# Side-chain replacements in a minibinder against a bacterial CBS domain-containing protein

The site on this bacterial CBS domain-containing protein poses a mixed chemical problem. Its largely helical surface sets tryptophan, leucine and alanine among hydroxyl groups, histidine and charged side chains, so a binder must cover nonpolar patches without stranding the polar groups beside them.

Target sequence: MKIEEIMTRDVRTCSPDDTLATAAQIMWEMDCGVVPVTDRDGKVVGIVTDRDLAMAAHLQGVPLRESRVASVMARDVRCCSPSDSPATVQALMQQHRIRRVPVVDAERRLVGLITLGDLAYVMSSEQTLGGDGMTWTAIAHTLAAVSTPRMPRYRR

Starting binder, 73 residues: MSLKELKKKYKDNKTAQEILDLIEKFRFGDSEGSEKVERKVVSAIEKLAKNPNSSEDQEQLKDLVLLMLERMR

Co-folded model of the target and the binder:
């Protein structure tokens, strides 16, 4: 099984020059907590989360429409390939303590999004035994890793 | 499977009931209190994951992890 078979393909994005209000609107419309940030070529340059928006509103003290995505977005974005296995991506999530991973092509252009919840859902609904090396124990350890507190400036 | 269904499924399992009660409290997002609840839930799930000795333990781990990830969406 490859990530391209289970990833979300209909992924709304924003640009670094968009406002945080634009990112919030996308989260509202798509019922999601994360928006990938792409440049004009469609390459992933960042990621912004609902937590980033909440912290920006708290720390900056200005309306979201007056703050730019680039000012809060995470720039060290860990991505995966459409041809990657679920187990490879789960290990990446655990290693980097993230639960949302953009899927990019060879040119780093966004083609999808995969989450820890997506991996867990597929494992629960697939009748796969011993195929991927992914286990509920591994998922639980990844969940614990992403929930461990980090430095306040570290964003996911 | 819903929180209500899981509470019924595990009604005789005190550990599962304690975790389910914590997950129920988690619903309210980004407050400092909610982060404490999230951490308690995840710590309890991780402890359960360290020693899954039976298919029933694996089923319990699956149910709790799926419910928590659904709440974290």
């Amino acid at each position: 099984m490859k990530i391209e078979e289970i990833m979300t393909r209909d992924v709304r994005t924003c640009s670094p020059d968009d406002t945080l209000a634009t990112a919030a609107q996308i989260m509202w419309e798509m019922d999601c907590g994360v928006v990938p940030v792409t440049d004009r070529d469609g390459k992933v340059v960042g990621i912004v989360t609902d937590r980033d928006l909440a912290m920006a509103a708290h720390l900056q003290g200005v309306p979201l429409r007056e703050s730019r995505v680039a000012s809060v977005m995470a720039r060290d974005v860990r991505c995966c390939s459409p041809s990657d296995s679920p187990a490879t991506v789960q290990a990446l999530m655990q290693q980097h303590r993230i639960r949302r991973v953009p899927v990019v092509d060879a040119e780093r252009r966004l083609v999808g999004l995969i989450t820890l919840g997506d991996l867990a859902y597929v494992m629960s609904s697939e009748q796969t035994l011993g195929g991927d090396g992914m286990t509920w124990t591994a998922i639980a350890h990844t969940l614990a890793a992403v929930s461990t507190p980090r430095m306040p400036r570290y964003r996911r | 499977m819903s929180l209500k269904e899981l509470k019924k499924k595990y009604k005789d399992n005190k550990t599962a009931q304690e975790i389910l009660d914590l997950i129920e409290k988690f619903r309210f997002g980004d407050s400092e209190g909610s982060e404490k609840v999230e951490r308690k839930v995840v710590s309890a799930i991780e402890k359960l994951a360290k020693n899954p000795n039976s298919s029933e333990d694996q089923e319990q781990l699956k149910d709790l992890v799926l419910l928590m990830l659904e709440r974290m969406r």

All structures and outcomes are computed by comparing predicted interfaces, and none is measured. The binder initially meets the target through its third and fourth helices. Each candidate is made from, and compared with, the best design so far, called the parent.

## V65I

For the binder carrying V65I, predicted association with the target is favored over the parent. Valine in helix 4 rests against target W136 and A140; isoleucine keeps these contacts and also reaches I139. Its extra carbon probably fills the nonpolar patch better, although binder M68 loses contact with target L143. I65 is carried forward.

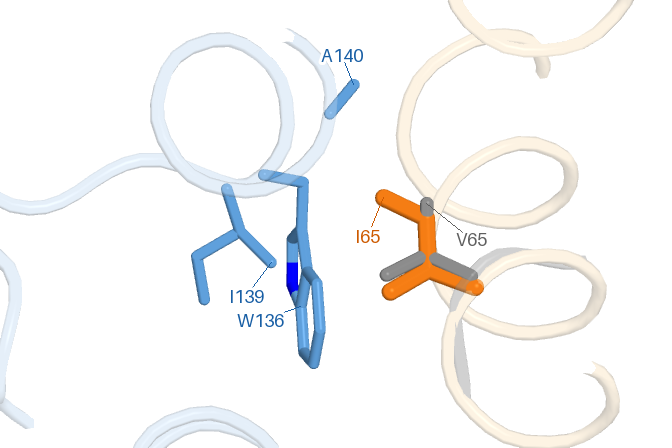
V65I beside target W136, I139 and A140, with the old side chain gray, the new one orange and target residues blue. Only one of the repeated predictions is pictured each time, with dashes for its possible hydrogen bonds; a bond that most other predictions lack is treated as absent in the text.

## R39W, V42A, D57T and Q58D

For this variant, binding probably improves. In helix 3, R39 only grazes the target, whereas tryptophan lies against S147, T148 and P149, plausibly because a broad ring suits that surface. A42 keeps target L143 but gives up A144 and S147, and binder M68 regains L143. Positions 57 and 58 remain peripheral. No replacement can be credited alone, and all four are retained.

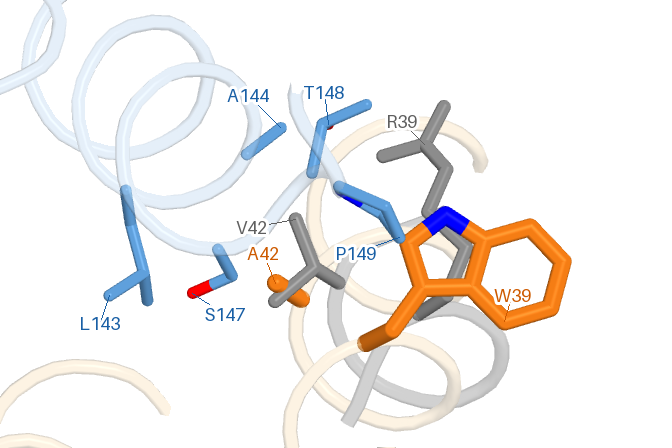
V42A and R39W with target L143, A144, S147, T148 and P149.

## E35D, E38I, W39T and K62L

In this variant, the modelled interaction is greatly weakened, and the binder cannot be placed reliably. In the parent, E35 forms a salt bridge with target R51, E38 hydrogen-bonds to S147, W39 covers S147 through P149, and K62 lies against S124 and W136. Shortening the first acid, removing the second and losing the ring could each contribute. The parent stays.

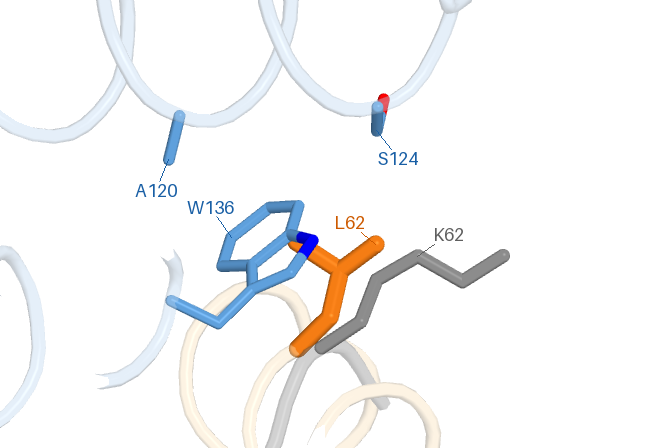
K62L near target A120, S124 and W136, with the variant laid onto the parent's pose.

## E38T, W39L, A49T and L61T

Predicted binding deteriorates sharply versus the parent, again without a dependable pose. Threonine at 38 may be too short to reach target S147, and leucine at 39 offers less surface than tryptophan. The other threonines bring hydroxyls to where A49 meets target T137 and L61 meets W136. The set is discarded.

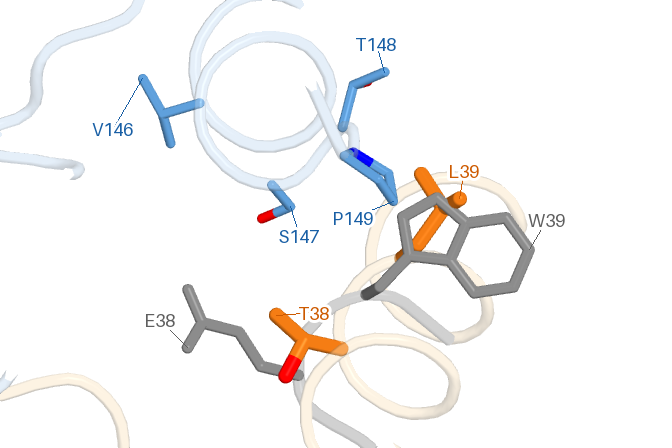
W39L and E38T with target V146, S147, T148 and P149.

## K50D

With K50D, computed association is favored over the parent. The binder's lysine in helix 3 simply rests on target H141, while aspartate hydrogen-bonds to it. A carboxylate can accept a hydrogen bond from the imidazole, which likely explains the gain. The replacement is kept.

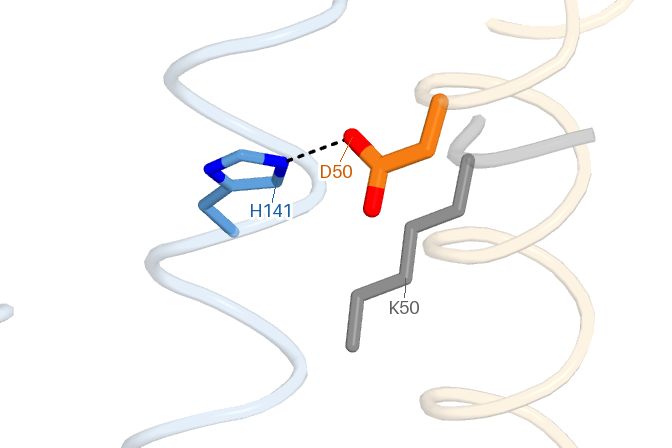
K50D beside target H141.

## E46K

For the E46K variant, binding probably persists about unchanged. Both side chains lie against target H141 and A144 despite their opposite charges, suggesting that this contact depends more on the aliphatic stem than on the tip. The parent keeps E46.

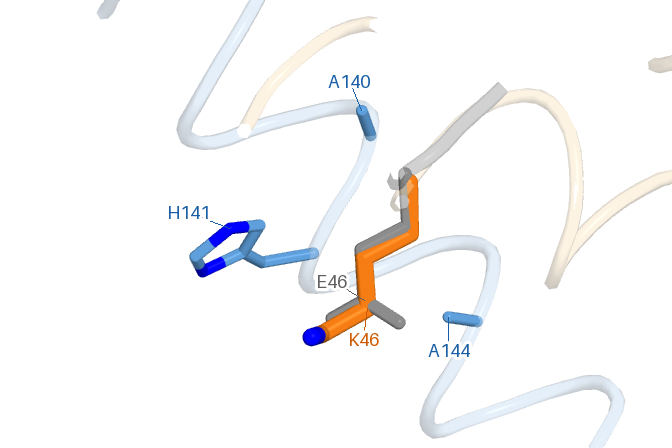
E46K with target A140, H141 and A144.

## D12G

In the D12G variant, the predicted interaction is essentially preserved. This binder loop position makes no persistent target contact as either residue, consistent with the neutral result. Glycine is not adopted.

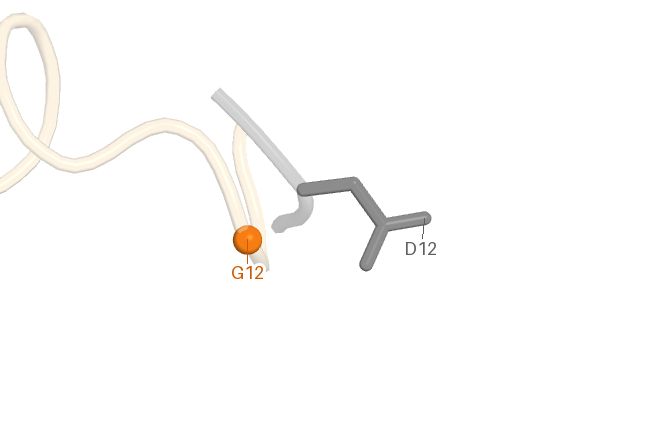
D12G, with no target residue close enough to be drawn.

## E35A, E46D, A49K and D58P

Modelled binding falls far below the parent's. A35 cannot form the salt bridge with target R51. D46 gains contact with target A140 and a hydrogen bond to H141, but binder D50 loses its own bond to that histidine, and E38 loses its bond to S147. K49 still meets target T137, and P58 remains marginal while putting proline into helix 4. The lost polar contacts may outweigh the new one, and the candidate is dropped.

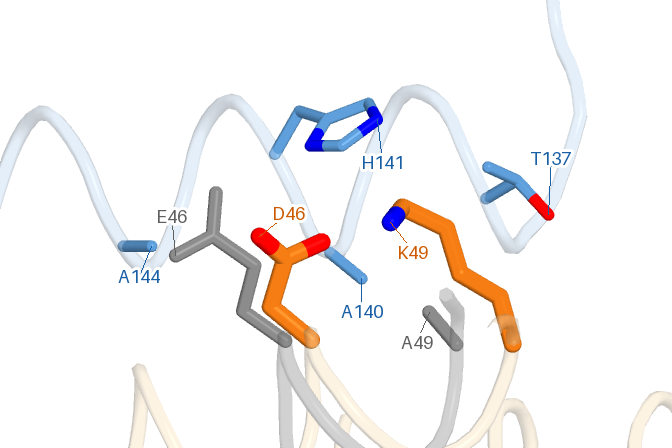
E46D and A49K with target T137, A140, H141 and A144.

## I45E, L66M and M68A

For the binder carrying these replacements, predicted association is strongly disfavored, and its placement is uncertain. In the parent, I45 skims target A140 and L143, L66 contacts A120 and W136, and M68 contacts L143. A charge at 45 could disturb this nonpolar region or the binder's own packing, though the effects cannot be separated. None is kept.

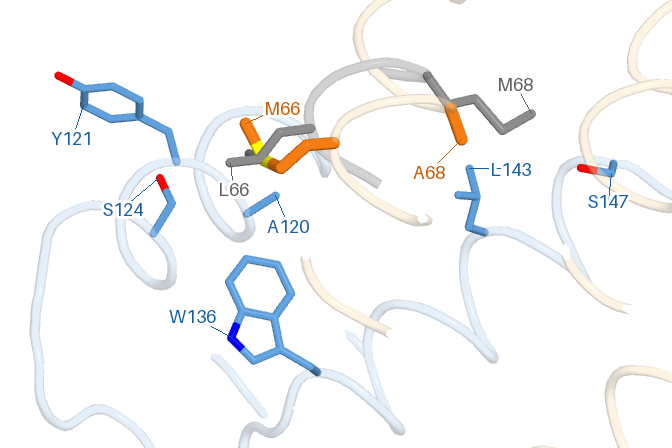
L66M and M68A with target A120, Y121, S124, W136, L143 and S147.

## L69K

For the L69K variant, binding probably deteriorates. Leucine in helix 4 sits on target L116 and G117, whereas lysine lies against Y121 instead. Binder E38 trades target S147 for a salt bridge with R99, the backbone hydrogen bond to R99 passes from binder M72 to R71, and M72 picks up L116. These shifts apparently fail to make up for leucine's nonpolar fit, and L69 stays.

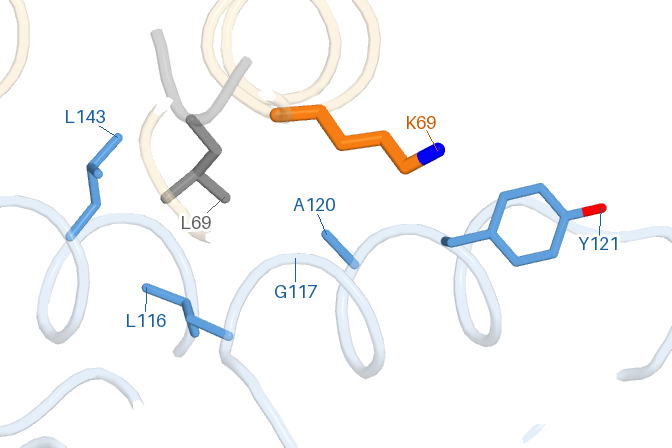
L69K with target L116, G117, A120, Y121 and L143.

## E35S, A42E, E46I and L61F

In this variant, the computed interaction is severely weakened, and no trustworthy pose emerges. Serine removes the charge paired with target R51, and glutamate puts a carboxylate where A42 fits against L143 and A144. I46 and F61 also change the shapes presented to target H141 and W136. Any of these could contribute, and the parent stands.

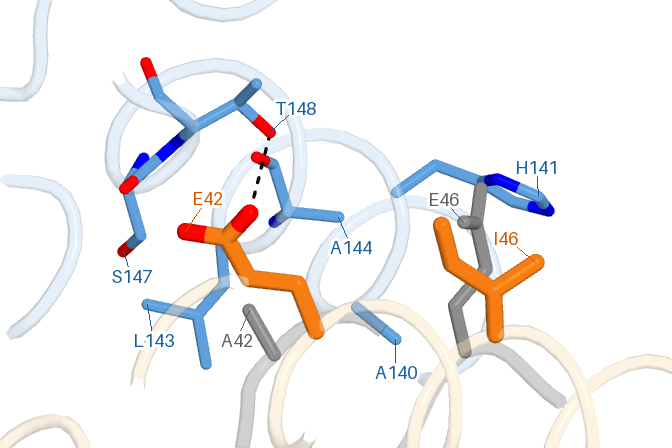
A42E and E46I with target A140, H141, L143, A144, S147 and T148.

## E38A, E46M, T57E and D58E

Predicted binding declines relative to the parent. A38 cannot hydrogen-bond to target S147 and scarcely reaches it. M46 preserves the contacts with target H141 and A144, while neither E57 nor E58 steadily engages the target. The lost hydrogen bond is the likeliest cause, though it is not isolated. The set is not retained.

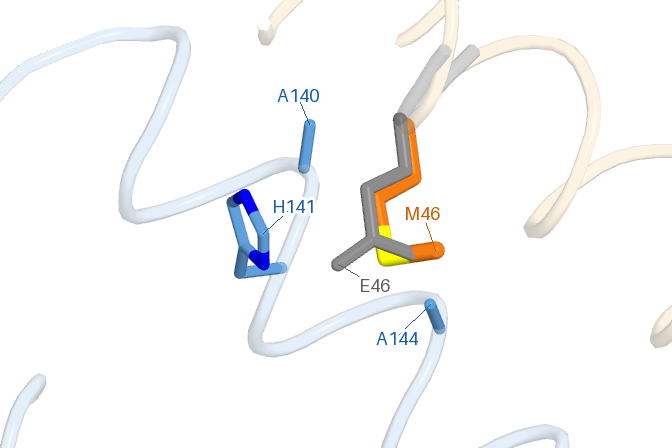
E46M with target A140, H141 and A144.

## E38G, L61P, L69F and M72Q

With these replacements, modelled association is heavily disfavored, and the binder's position is unresolved. Glycine removes the side chain bonded to target S147, and proline may distort helix 4 where it meets W136. F69 adds bulk at target L116 and G117, and Q72 puts an amide where methionine touches R99 and L143. The parent is unchanged.

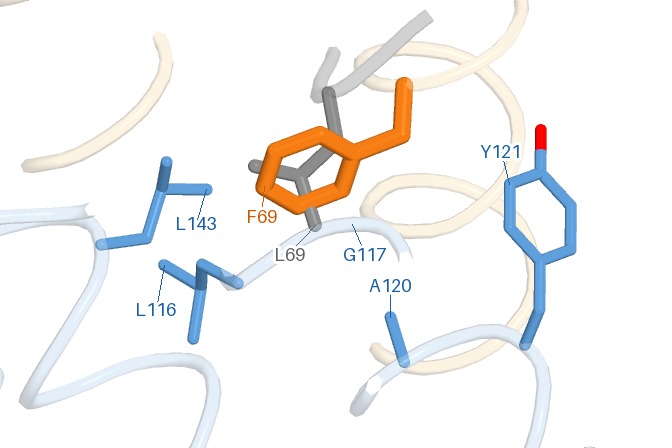
L69F with target L116, G117, A120, Y121 and L143.

## K62S, L66Y and M72T

For this variant, binding probably deteriorates greatly. S62 keeps target W136 but loses S124, Y66 leaves A120 and W136 and only brushes S124, and T72 loses L143 and the backbone hydrogen bond to R99. Binder E38 switches from target S147 to R99. Helix 4 appears to lose much of its grip, and the candidate is set aside.

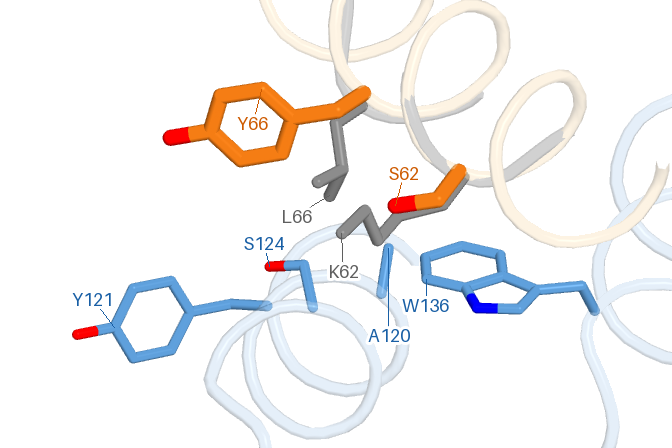
L66Y and K62S with target A120, Y121, S124 and W136.

## D30Y, G33E and M68Q

In this variant, the predicted interaction is strengthened. The binder's loop residue D30 has no lasting target contact, but tyrosine hydrogen-bonds to the target's D50 and lies against its D50, R51 and A54. E33 stays clear of the target, and Q68 largely withdraws from L143. The added tyrosine contacts plausibly account for the gain, although no candidate tests Y30 alone. All three are carried forward.

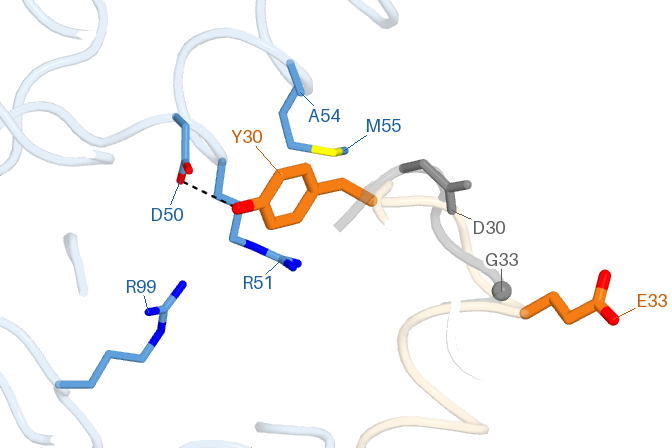
D30Y and G33E with target D50, R51, A54, M55 and R99, with the old binder laid onto the new pose.

## L66F

With L66F, computed binding deteriorates versus the parent. Leucine spans target A120 and W136, while phenylalanine leaves both for Y121. Tyrosine at this position also lost them, suggesting that an aromatic ring fits this space poorly. L66 is retained.

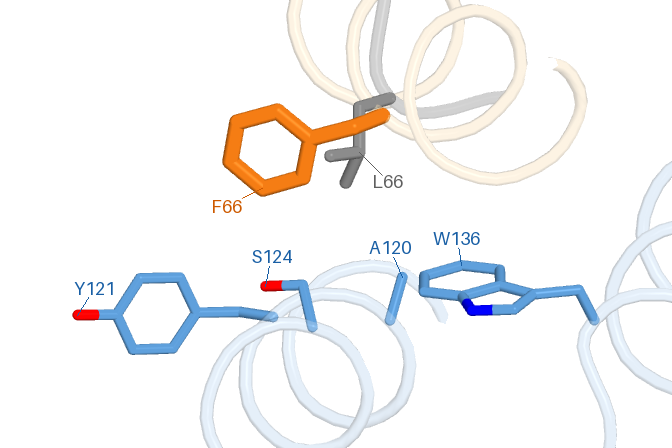
L66F with target A120, Y121, S124 and W136.

## The resulting design

The best design combines D30Y, G33E, R39W, V42A, K50D, D57T, Q58D, V65I and M68Q. It is predicted to bind far better than the starting binder, through a confidently modelled interface.

Final sequence: MSLKELKKKYKDNKTAQEILDLIEKFRFGYSEESEKVEWKVASAIEKLADNPNSSETDEQLKDLILLQLERMR

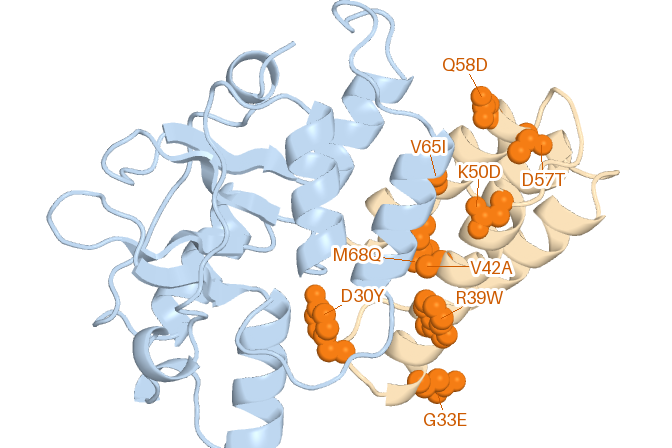
The final complex, with the target pale blue, the binder pale orange and side chains that differ from the start as orange spheres.

## What the predictions favor at this site

Along helix 4, the predictions favor aliphatic side chains: isoleucine at 65 against target W136, I139 and A140, and leucines at 66 and 69 against A120 and L116. Binder L61 and K62 also cover target W136, and M72 meets R99 and L143.

Along helix 3, they favor well-placed acids, with binder D50 at target H141, E38 at S147 and E35 at R51. Binder W39 covers target T148 and P149, and alanines at 42 and 49 sit against L143 and T137. In the loops, binder Y30 reaches target D50, and R73 pairs with target D31. Of these helix 3 and loop preferences, only aspartate at 50 is tested alone. Position 46 tolerates charge reversal.

The predictions argue against lysine at 69 and aromatic rings at 66. Less certainly, since the evidence comes from grouped replacements, they discourage shortening or removing the acids at 35 and 38, shrinking W39, adding charge at 42 or 45, and putting proline into helix 4.